Client: The target is thioredoxin from Candidatus Woesearchaeota: MITYLTKENFVSEVNKSDIPVLIDFWASWCMPCLMMAPVFEDVAKEYDGRLKFVKLSTEEMPEMASAYGVQSIPSLVLVHKNREIERLVGYMPKPVFKASIEQLIKKHPEIFKK

The starting antibody Fv, numbered sequentially along each chain, is: VH: QVQLQESGAELVRPGASVKLSCKASGYINTVSKINWVKQRPGQGLEWIGNILLLSGKTNYNQKFKDKATLTVDKSSNTAYIQLSSPTSEDSAVYYCTRQVTYRVYWGQGTTLTVSA VL: DIQLTQSPALMSASPGEKVTMTCSASSSILAIYWYQQKPRSSPKPWIYLTNYLASGVPARFSGSGSGTSYSLTISSMEAEDAATYYCQQSYGRPWTFGGGTKLELK

Folding the sequences together gives this model.
Amino acid sequence: MITYLTKENFVSEVNKSDIPVLIDFWASWCMPCLMMAPVFEDVAKEYDGRLKFVKLSTEEMPEMASAYGVQSIPSLVLVHKNREIERLVGYMPKPVFKASIEQLIKKHPEIFKK
Amino acid sequence: QVQLQESGAELVRPGASVKLSCKASGYINTVSKINWVKQRPGQGLEWIGNILLLSGKTNYNQKFKDKATLTVDKSSNTAYIQLSSPTSEDSAVYYCTRQVTYRVYWGQGTTLTVSA
Amino acid sequence: DIQLTQSPALMSASPGEKVTMTCSASSSILAIYWYQQKPRSSPKPWIYLTNYLASGVPARFSGSGSGTSYSLTISSMEAEDAATYYCQQSYGRPWTFGGGTKLELK
Repeated sequence: MITYLTKENFVSEVNKSDIPVLIDFWASWCMPCLMMAPVFEDVAKEYDGRLKFVKLSTEEMPEMASAYGVQSIPSLVLVHKNREIERLVGYMPKPVFKASIEQLIKKHPEIFKK
Repeated sequence: QVQLQESGAELVRPGASVKLSCKASGYINTVSKINWVKQRPGQGLEWIGNILLLSGKTNYNQKFKDKATLTVDKSSNTAYIQLSSPTSEDSAVYYCTRQVTYRVYWGQGTTLTVSA
Repeated sequence: DIQLTQSPALMSASPGEKVTMTCSASSSILAIYWYQQKPRSSPKPWIYLTNYLASGVPARFSGSGSGTSYSLTISSMEAEDAATYYCQQSYGRPWTFGGGTKLELK
């Protein structure tokens, strides 16, 4: 099940996470974001325990989206130990999204532990 | 789990005001909204409009703006549709729906019959 | 308004037949939703976002399309698939539905 970030759970779900966190910045009016959602959900199951998939609504938490410099949605921001590592921008079909994640893992082996 | 519970069937005379309800459950936030959809017997589906559960902000299909009034009781998470001056053309099943991300949830529908 | 035109309005198929129905949009959209409705029941979400099957929908169903042209396919007709199918778009306002395709068992 994908965790939706709130002001109350952000620190525990993101800042205190032992594994890297992939944050999906989205809005309900954004059709590409809605198209990305099932892809995000499916792929999340494949990386359980290695990469934490969470969602952040720019409608509910606009200040947090602004703090991350999110200028377009969907944006998928990889965070580890309170630092942005990389981001992926725009809708991606499942094969492209999985390939992108595998490239992130290859590029940043020190943050993706077993 | 998202659930939508609609009010029971209604039989009204022409011109008698009618108000149908839809109680929403599950997580409710500032962007949660209820959509209303009309289906006349043996016919297709028409979107009437929607309402934000916490703010009461409405968006109407232009076709229905003079027929339907959408309201909400924030304390009970209940949305309402009021139909002005009902006629036989308003006899239909009225559905409420809720979209959560890409998933859509439907109530069971409320049958409205406007008698002659 | 974005008009959705479903074709055919009525069709029949024998068990085991492949079924394809279409939904055409009057202007380009990004995705379509499909609903199945049986008599005296509410519409059931069937396919989300063009090609994602709703929970409990048999794998014989699939959806495809882009732009102005979308389709729902049943690879092998089953008796329980007899129903009316509606497409819906929420890309533009107002939200609009197609007129439906009634699929009957032959």

Consultant: Every structure and binding effect here is inferred by computation, not observed.

Client: Gain, loss or no change from heavy Tyr102→Met?

Consultant: A large predicted loss. In CDR-H3, the tyrosine rests against target Ala37 and Pro38 and hydrogen-bonds to Glu41. Methionine has neither the flat ring nor the hydroxyl, and no reliable binding mode emerges.

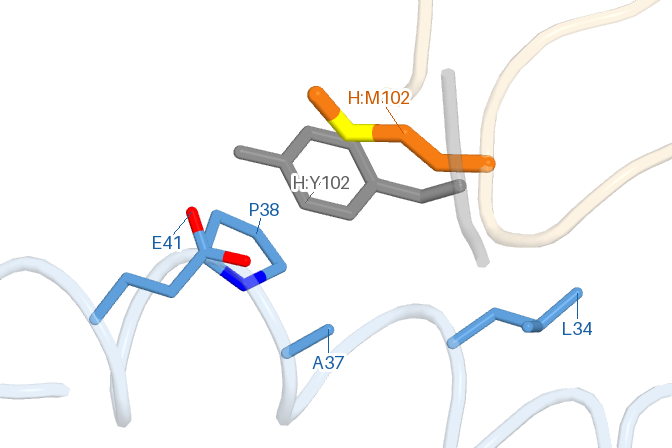
Heavy Tyr102→Met beside target Leu34, Ala37, Pro38 and Glu41, with the old side chain gray, the new one orange and the target's residues blue. Dashes in these pictures mark polar contacts in a single prediction; some don't hold up in repeat predictions, and the text doesn't count them.

Client: Briefly, what is the expected effect of heavy Arg103→Gly?

Consultant: It is expected to diminish binding sharply. This CDR-H3 arginine forms a salt bridge with target Glu41, and without it the complex cannot be placed with confidence. Glycine removes the charge and may also loosen the loop.

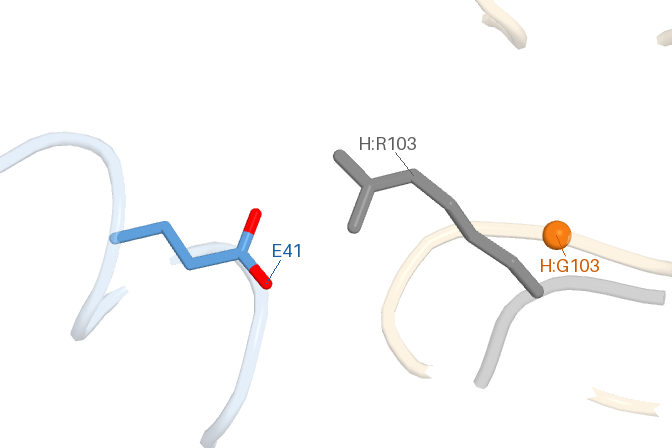
Heavy Arg103→Gly near target Glu41, with the variant overlaid on the earlier design's pose.

Client: How would you describe the impact of light Ala31→Tyr?

Consultant: Strongly negative, most likely. The CDR-L1 alanine only grazes target Met31 and Met35. Tyrosine yields no dependable complex, perhaps because its ring needs more room than exists there.

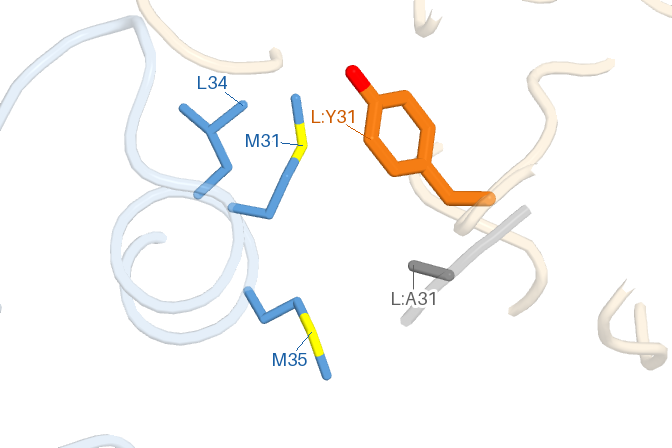
Light Ala31→Tyr beside target Met31, Leu34 and Met35.

Client: Does light Ser90→Thr improve binding, or is it a liability?

Consultant: Neither; it is predicted to be neutral. Both residues just brush target Met31 from CDR-L3, so one extra methyl group seems to add little.

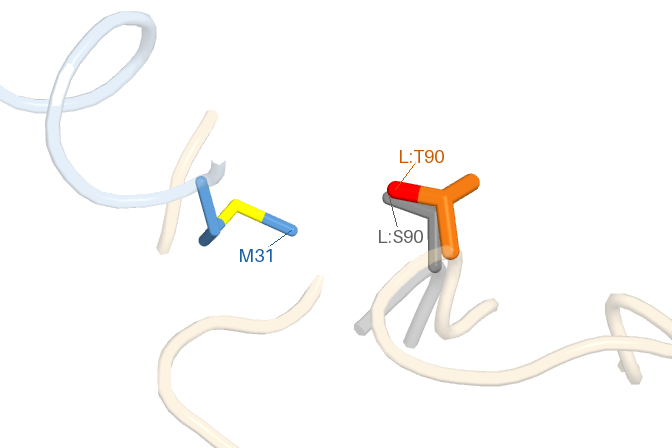
Light Ser90→Thr beside target Met31.

Client: What's the binding verdict on light Leu49→Phe?

Consultant: Unfavorable: much weaker predicted binding. The CDR-L2 leucine nestles against Leu34, Met35 and Pro38 on a target helix. Phenylalanine is also hydrophobic, yet gives no trustworthy arrangement, which suggests that shape matters here.

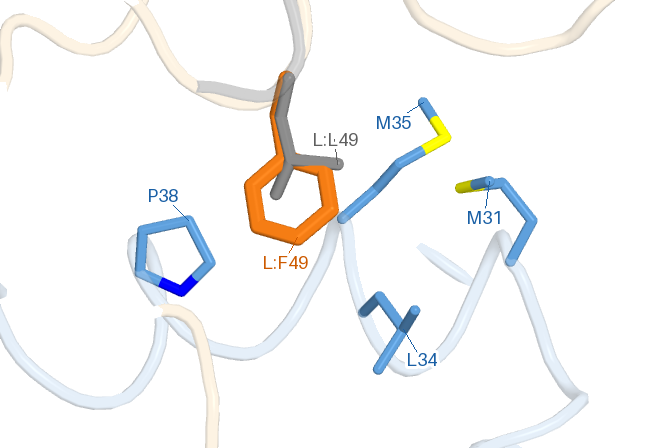
Light Leu49→Phe near target Met31, Leu34, Met35 and Pro38, with the variant overlaid on the earlier design's pose.

Client: Gain, loss or no change from heavy Gln99→Glu?

Consultant: No real change is predicted. The CDR-H3 glutamine skims target Leu34, and glutamate makes no lasting contact, so there is apparently little to lose.

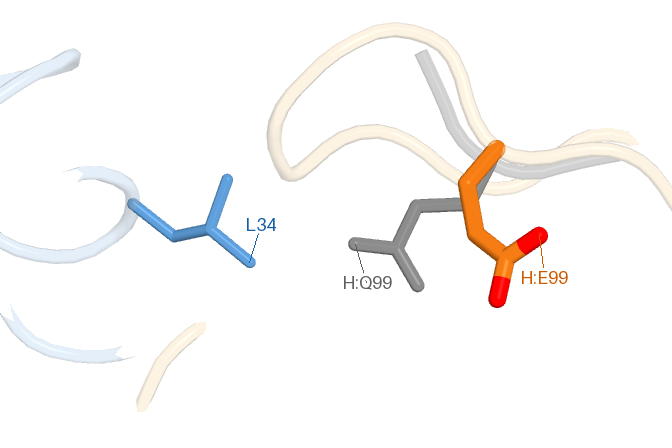
Heavy Gln99→Glu near target Leu34.

Client: In short, what should I expect from heavy Tyr102→Val?

Consultant: Expect greatly diminished binding. As with methionine, no convincing complex forms. Neither nonpolar replacement reproduces the tyrosine's fit on target Ala37 and Pro38 or its bond to Glu41, though the two roles cannot be separated. The starting sequence remains the working design.

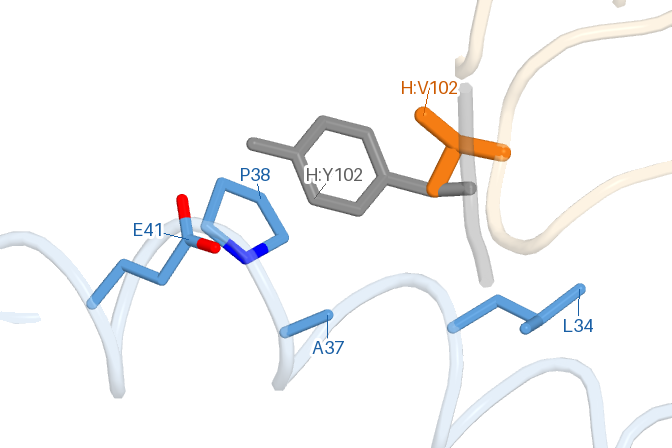
Heavy Tyr102→Val beside target Leu34, Ala37, Pro38 and Glu41.

Client: What is the impact of heavy Lys33→Trp together with light Gly92→Thr?

Consultant: Positive, most likely, and both enter the working design. In CDR-H1, the lysine has no stable contact, whereas tryptophan hydrogen-bonds to target Glu59, something its ring NH is suited to. Heavy Asn29 leaves target Glu60 for Tyr4, and heavy Thr30 settles against Tyr4 and Trp26. Light position 92, in CDR-L3, holds no contact either way, but neither substitution appears alone, so the credit stays with the pair.

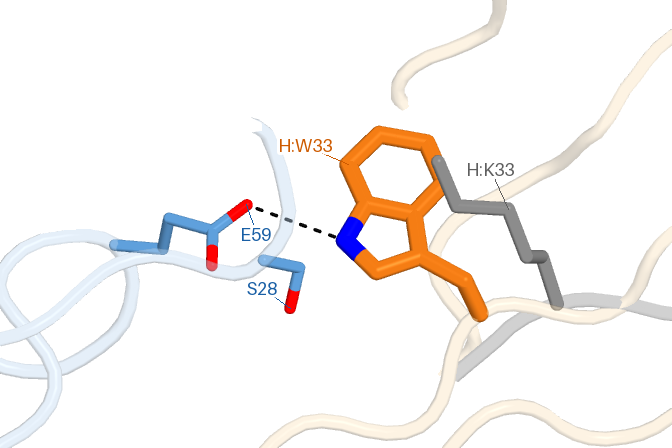
Heavy Lys33→Trp beside target Ser28 and Glu59.

Client: Is light Ala31→Thr an improvement or a liability?

Consultant: A predicted liability. Threonine presses on target Met31, which alanine only grazes. Meanwhile heavy Trp33 trades its bond to target Glu59 for one to Ser28, and heavy Asn29 and Thr30 lose their hold on target Tyr4 and Trp26, respectively. As with tyrosine, the added bulk may disturb how the antibody sits.

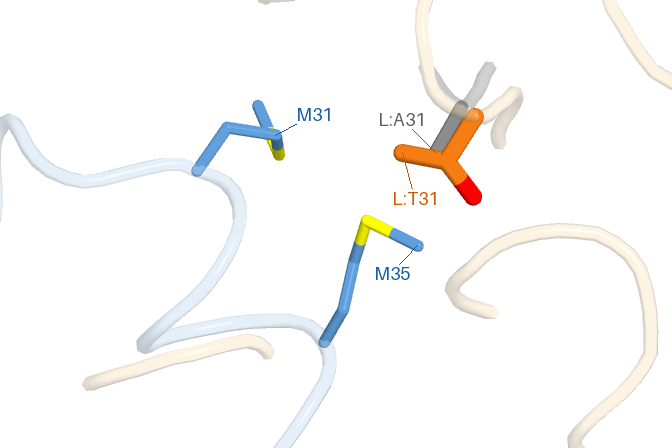
Light Ala31→Thr beside target Met31 and Met35.

Client: What's the verdict on light Arg93→Asn?

Consultant: Favorable: stronger predicted binding, so it joins the working design. The CDR-L3 arginine brushes target Trp29, while asparagine has no persistent contact. Heavy Trp33 gains a hydrogen bond to target Ser28 and keeps the one to Glu59, although heavy Asn29 slips off target Tyr4 and heavy Thr30 off Trp26. These mixed changes do not clearly explain the gain.

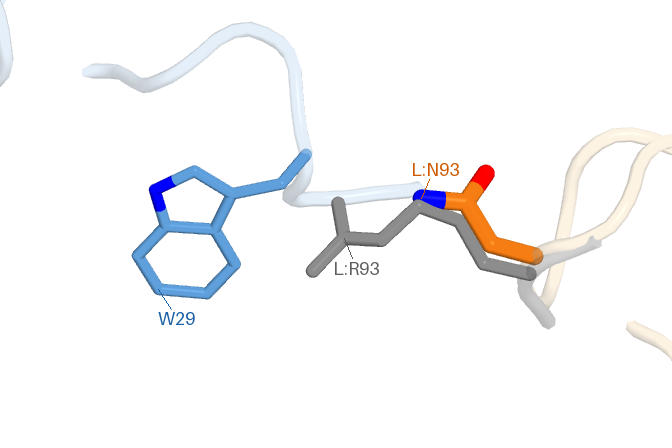
Light Arg93→Asn near target Trp29.

Client: Gain, loss or no change from light Ser90→Met?

Consultant: A predicted gain, and it is carried forward. Serine only approaches target Met31, while methionine lightly touches Leu34 too. Its long, flexible, nonpolar chain plausibly reaches hydrophobic surface that serine and threonine cannot. Heavy Val31 now meets target Trp26, heavy Gln99 hydrogen-bonds to the target's Ser28 backbone, and light Ala31 sits against target Met35. The gain comes despite losing the salt bridge from heavy Arg103 to target Glu41.

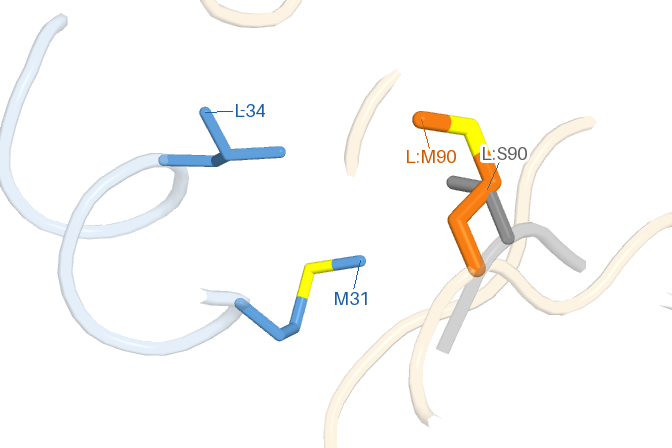
Light Ser90→Met beside target Met31 and Leu34.

Client: Briefly, what is the expected effect of heavy Thr101→Asp?

Consultant: Essentially none is expected, so threonine stays. It lies against target Tyr4 and Trp26 from CDR-H3. Aspartate keeps the Trp26 contact, hydrogen-bonds to Tyr4 and forms a salt bridge with Lys55, but brings its negative charge close to Glu41. Heavy Arg103 regains its bridge and heavy Tyr102 reaches target Leu34, while light Ala31 loses target Met35. Attractions and penalties may cancel.

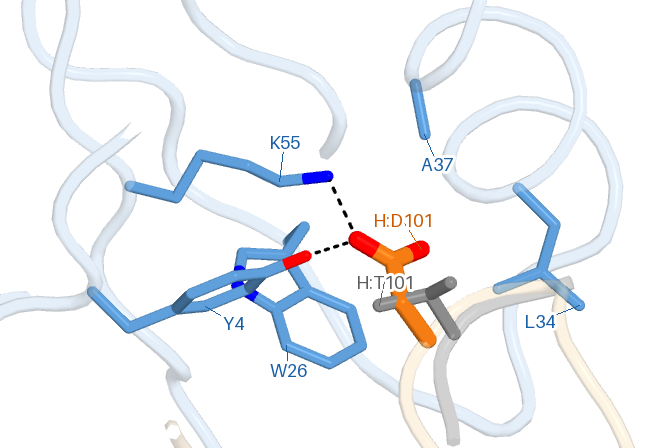
Heavy Thr101→Asp among target Tyr4, Trp26, Leu34, Ala37 and Lys55.

Client: How would you describe the impact of light Ile32→Val?

Consultant: Negligible, most likely, and it is not kept. Neither residue engages the target from this CDR-L1 position. Neighboring light Ala31 loses its contact with target Met35 at no evident cost.

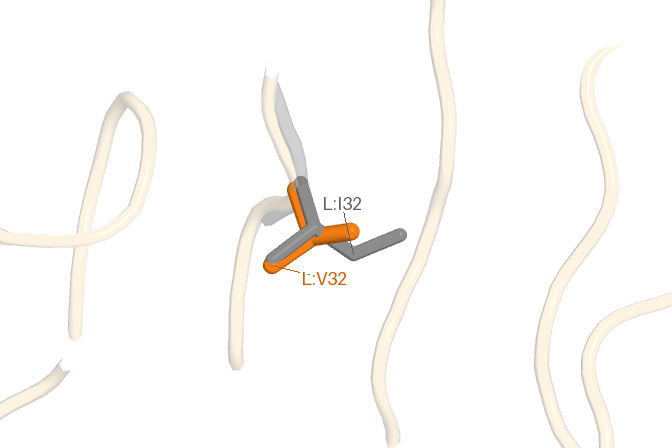
Light Ile32→Val, with no target residue close enough to be drawn.

Client: Does light Leu30→Thr improve binding, or is it a liability?

Consultant: It is predicted to be a serious liability. The CDR-L1 leucine covers target Met31, Pro32 and Met35. Shorter, more polar threonine hardly reaches the two methionines, and that lost hydrophobic cover is the likely cause. Heavy Gln99's backbone bond and light Ala31's contact with target Met35 also go. Heavy Tyr102 and Arg103 gain contacts with target Glu41, without rescuing the variant.

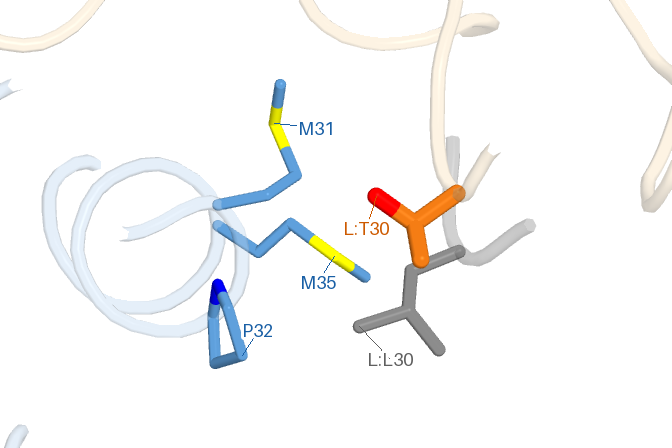
Light Leu30→Thr beside target Met31, Pro32 and Met35.

Client: What's the binding verdict on heavy Thr30→Gln?

Consultant: Unfavorable: weaker predicted binding. Both residues lean on target Tyr4 from CDR-H1, but with glutamine, heavy Val31 loses target Glu59 and light Ala31 loses target Met35, even as heavy Arg103's bridge returns. The longer side chain may shift its neighbors.

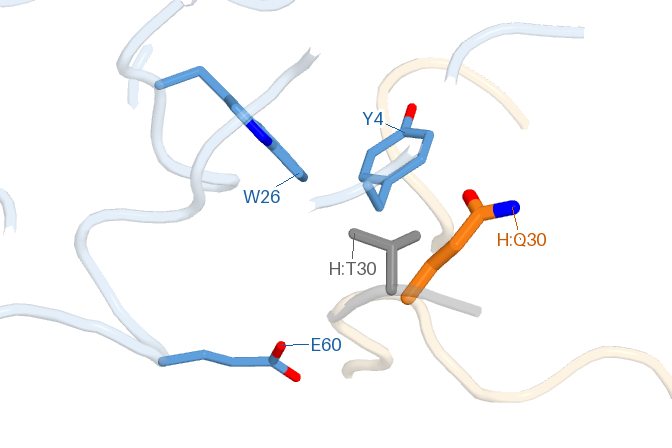
Heavy Thr30→Gln near target Tyr4, Trp26 and Glu60.

Client: Gain, loss or no change from light Leu49→Phe in the current working design?

Consultant: Again a large predicted loss. This time the ring is placed, keeping leucine's contacts with target Leu34, Met35 and Pro38 and adding Met31. But heavy Val31, Leu54 and Gln99 lose target Glu59, Glu60 and Ser28, respectively, while heavy Arg103's bridge reappears. The bulkier residue may tilt the antibody, pulling part of the heavy chain away.

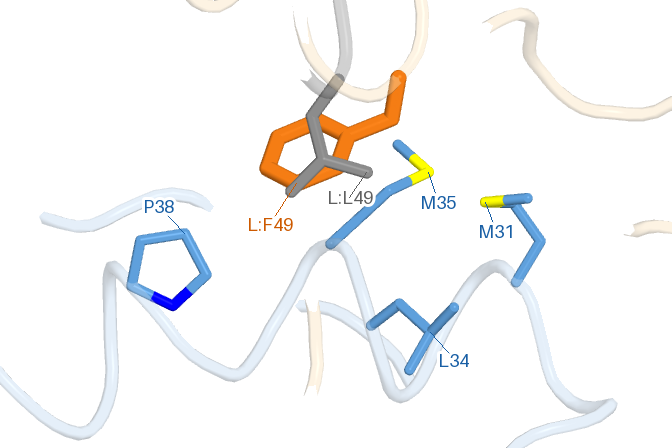
Light Leu49→Phe beside target Met31, Leu34, Met35 and Pro38.

Client: In short, what should I expect from heavy Asn29→Ser with heavy Ser32→Asn?

Consultant: Expect much diminished binding. Both lie in CDR-H1: position 29 grazes target Tyr4 before and after, and position 32 has no regular contact in either form. Heavy Arg103's bridge returns. The contacts do not explain the loss, and neither substitution can be singled out.

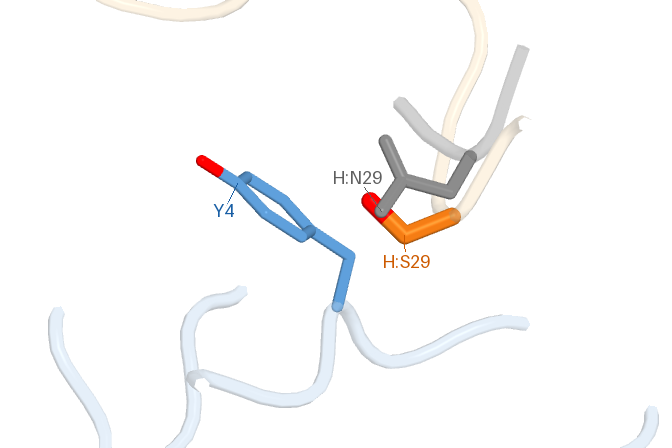
Heavy Asn29→Ser near target Tyr4.

Client: Which design is best overall?

Consultant: The one carrying heavy Lys33→Trp with light Ser90→Met, Gly92→Thr and Arg93→Asn. It is predicted to bind far better than the start, with a confidently modelled interface.

Its sequence is: VH: QVQLQESGAELVRPGASVKLSCKASGYINTVSWINWVKQRPGQGLEWIGNILLLSGKTNYNQKFKDKATLTVDKSSNTAYIQLSSPTSEDSAVYYCTRQVTYRVYWGQGTTLTVSA VL: DIQLTQSPALMSASPGEKVTMTCSASSSILAIYWYQQKPRSSPKPWIYLTNYLASGVPARFSGSGSGTSYSLTISSMEAEDAATYYCQQMYTNPWTFGGGTKLELK

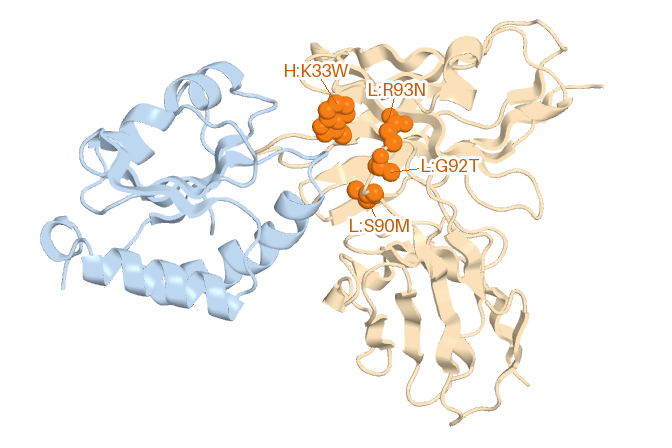
The whole final complex, with the target pale blue, the binder pale orange and side chains that differ from the start as orange spheres.

Client: What does this target want from a binder?

Consultant: The predictions favor well-fitted hydrophobic cover of the target's helical patch at Met31, Pro32, Leu34, Met35, Ala37 and Pro38. That means leucines at light 30 and 49, a small alanine at light 31, a long methionine at light 90, and tyrosine rings at light 52 and heavy 102.

Next to that patch, they favor compact heavy Thr30, Val31 and Thr101 against the target's Tyr4 and Trp26 surface, heavy Leu54 on target Glu60, and hydrogen-bond donors at heavy 33 and 99 for target Glu59 and the Ser28 backbone. Heavy Arg103 is worth keeping over glycine, although its salt bridge is absent from the best design and restoring it brings no net predicted gain.

They argue against enlarging light Ala31, light Leu49 or heavy Thr30, shortening light Leu30, swapping heavy Tyr102 for an aliphatic residue, or combining heavy Asn29→Ser with Ser32→Asn. Extra contact at one position seems to help only when the rest of the interface stays well seated.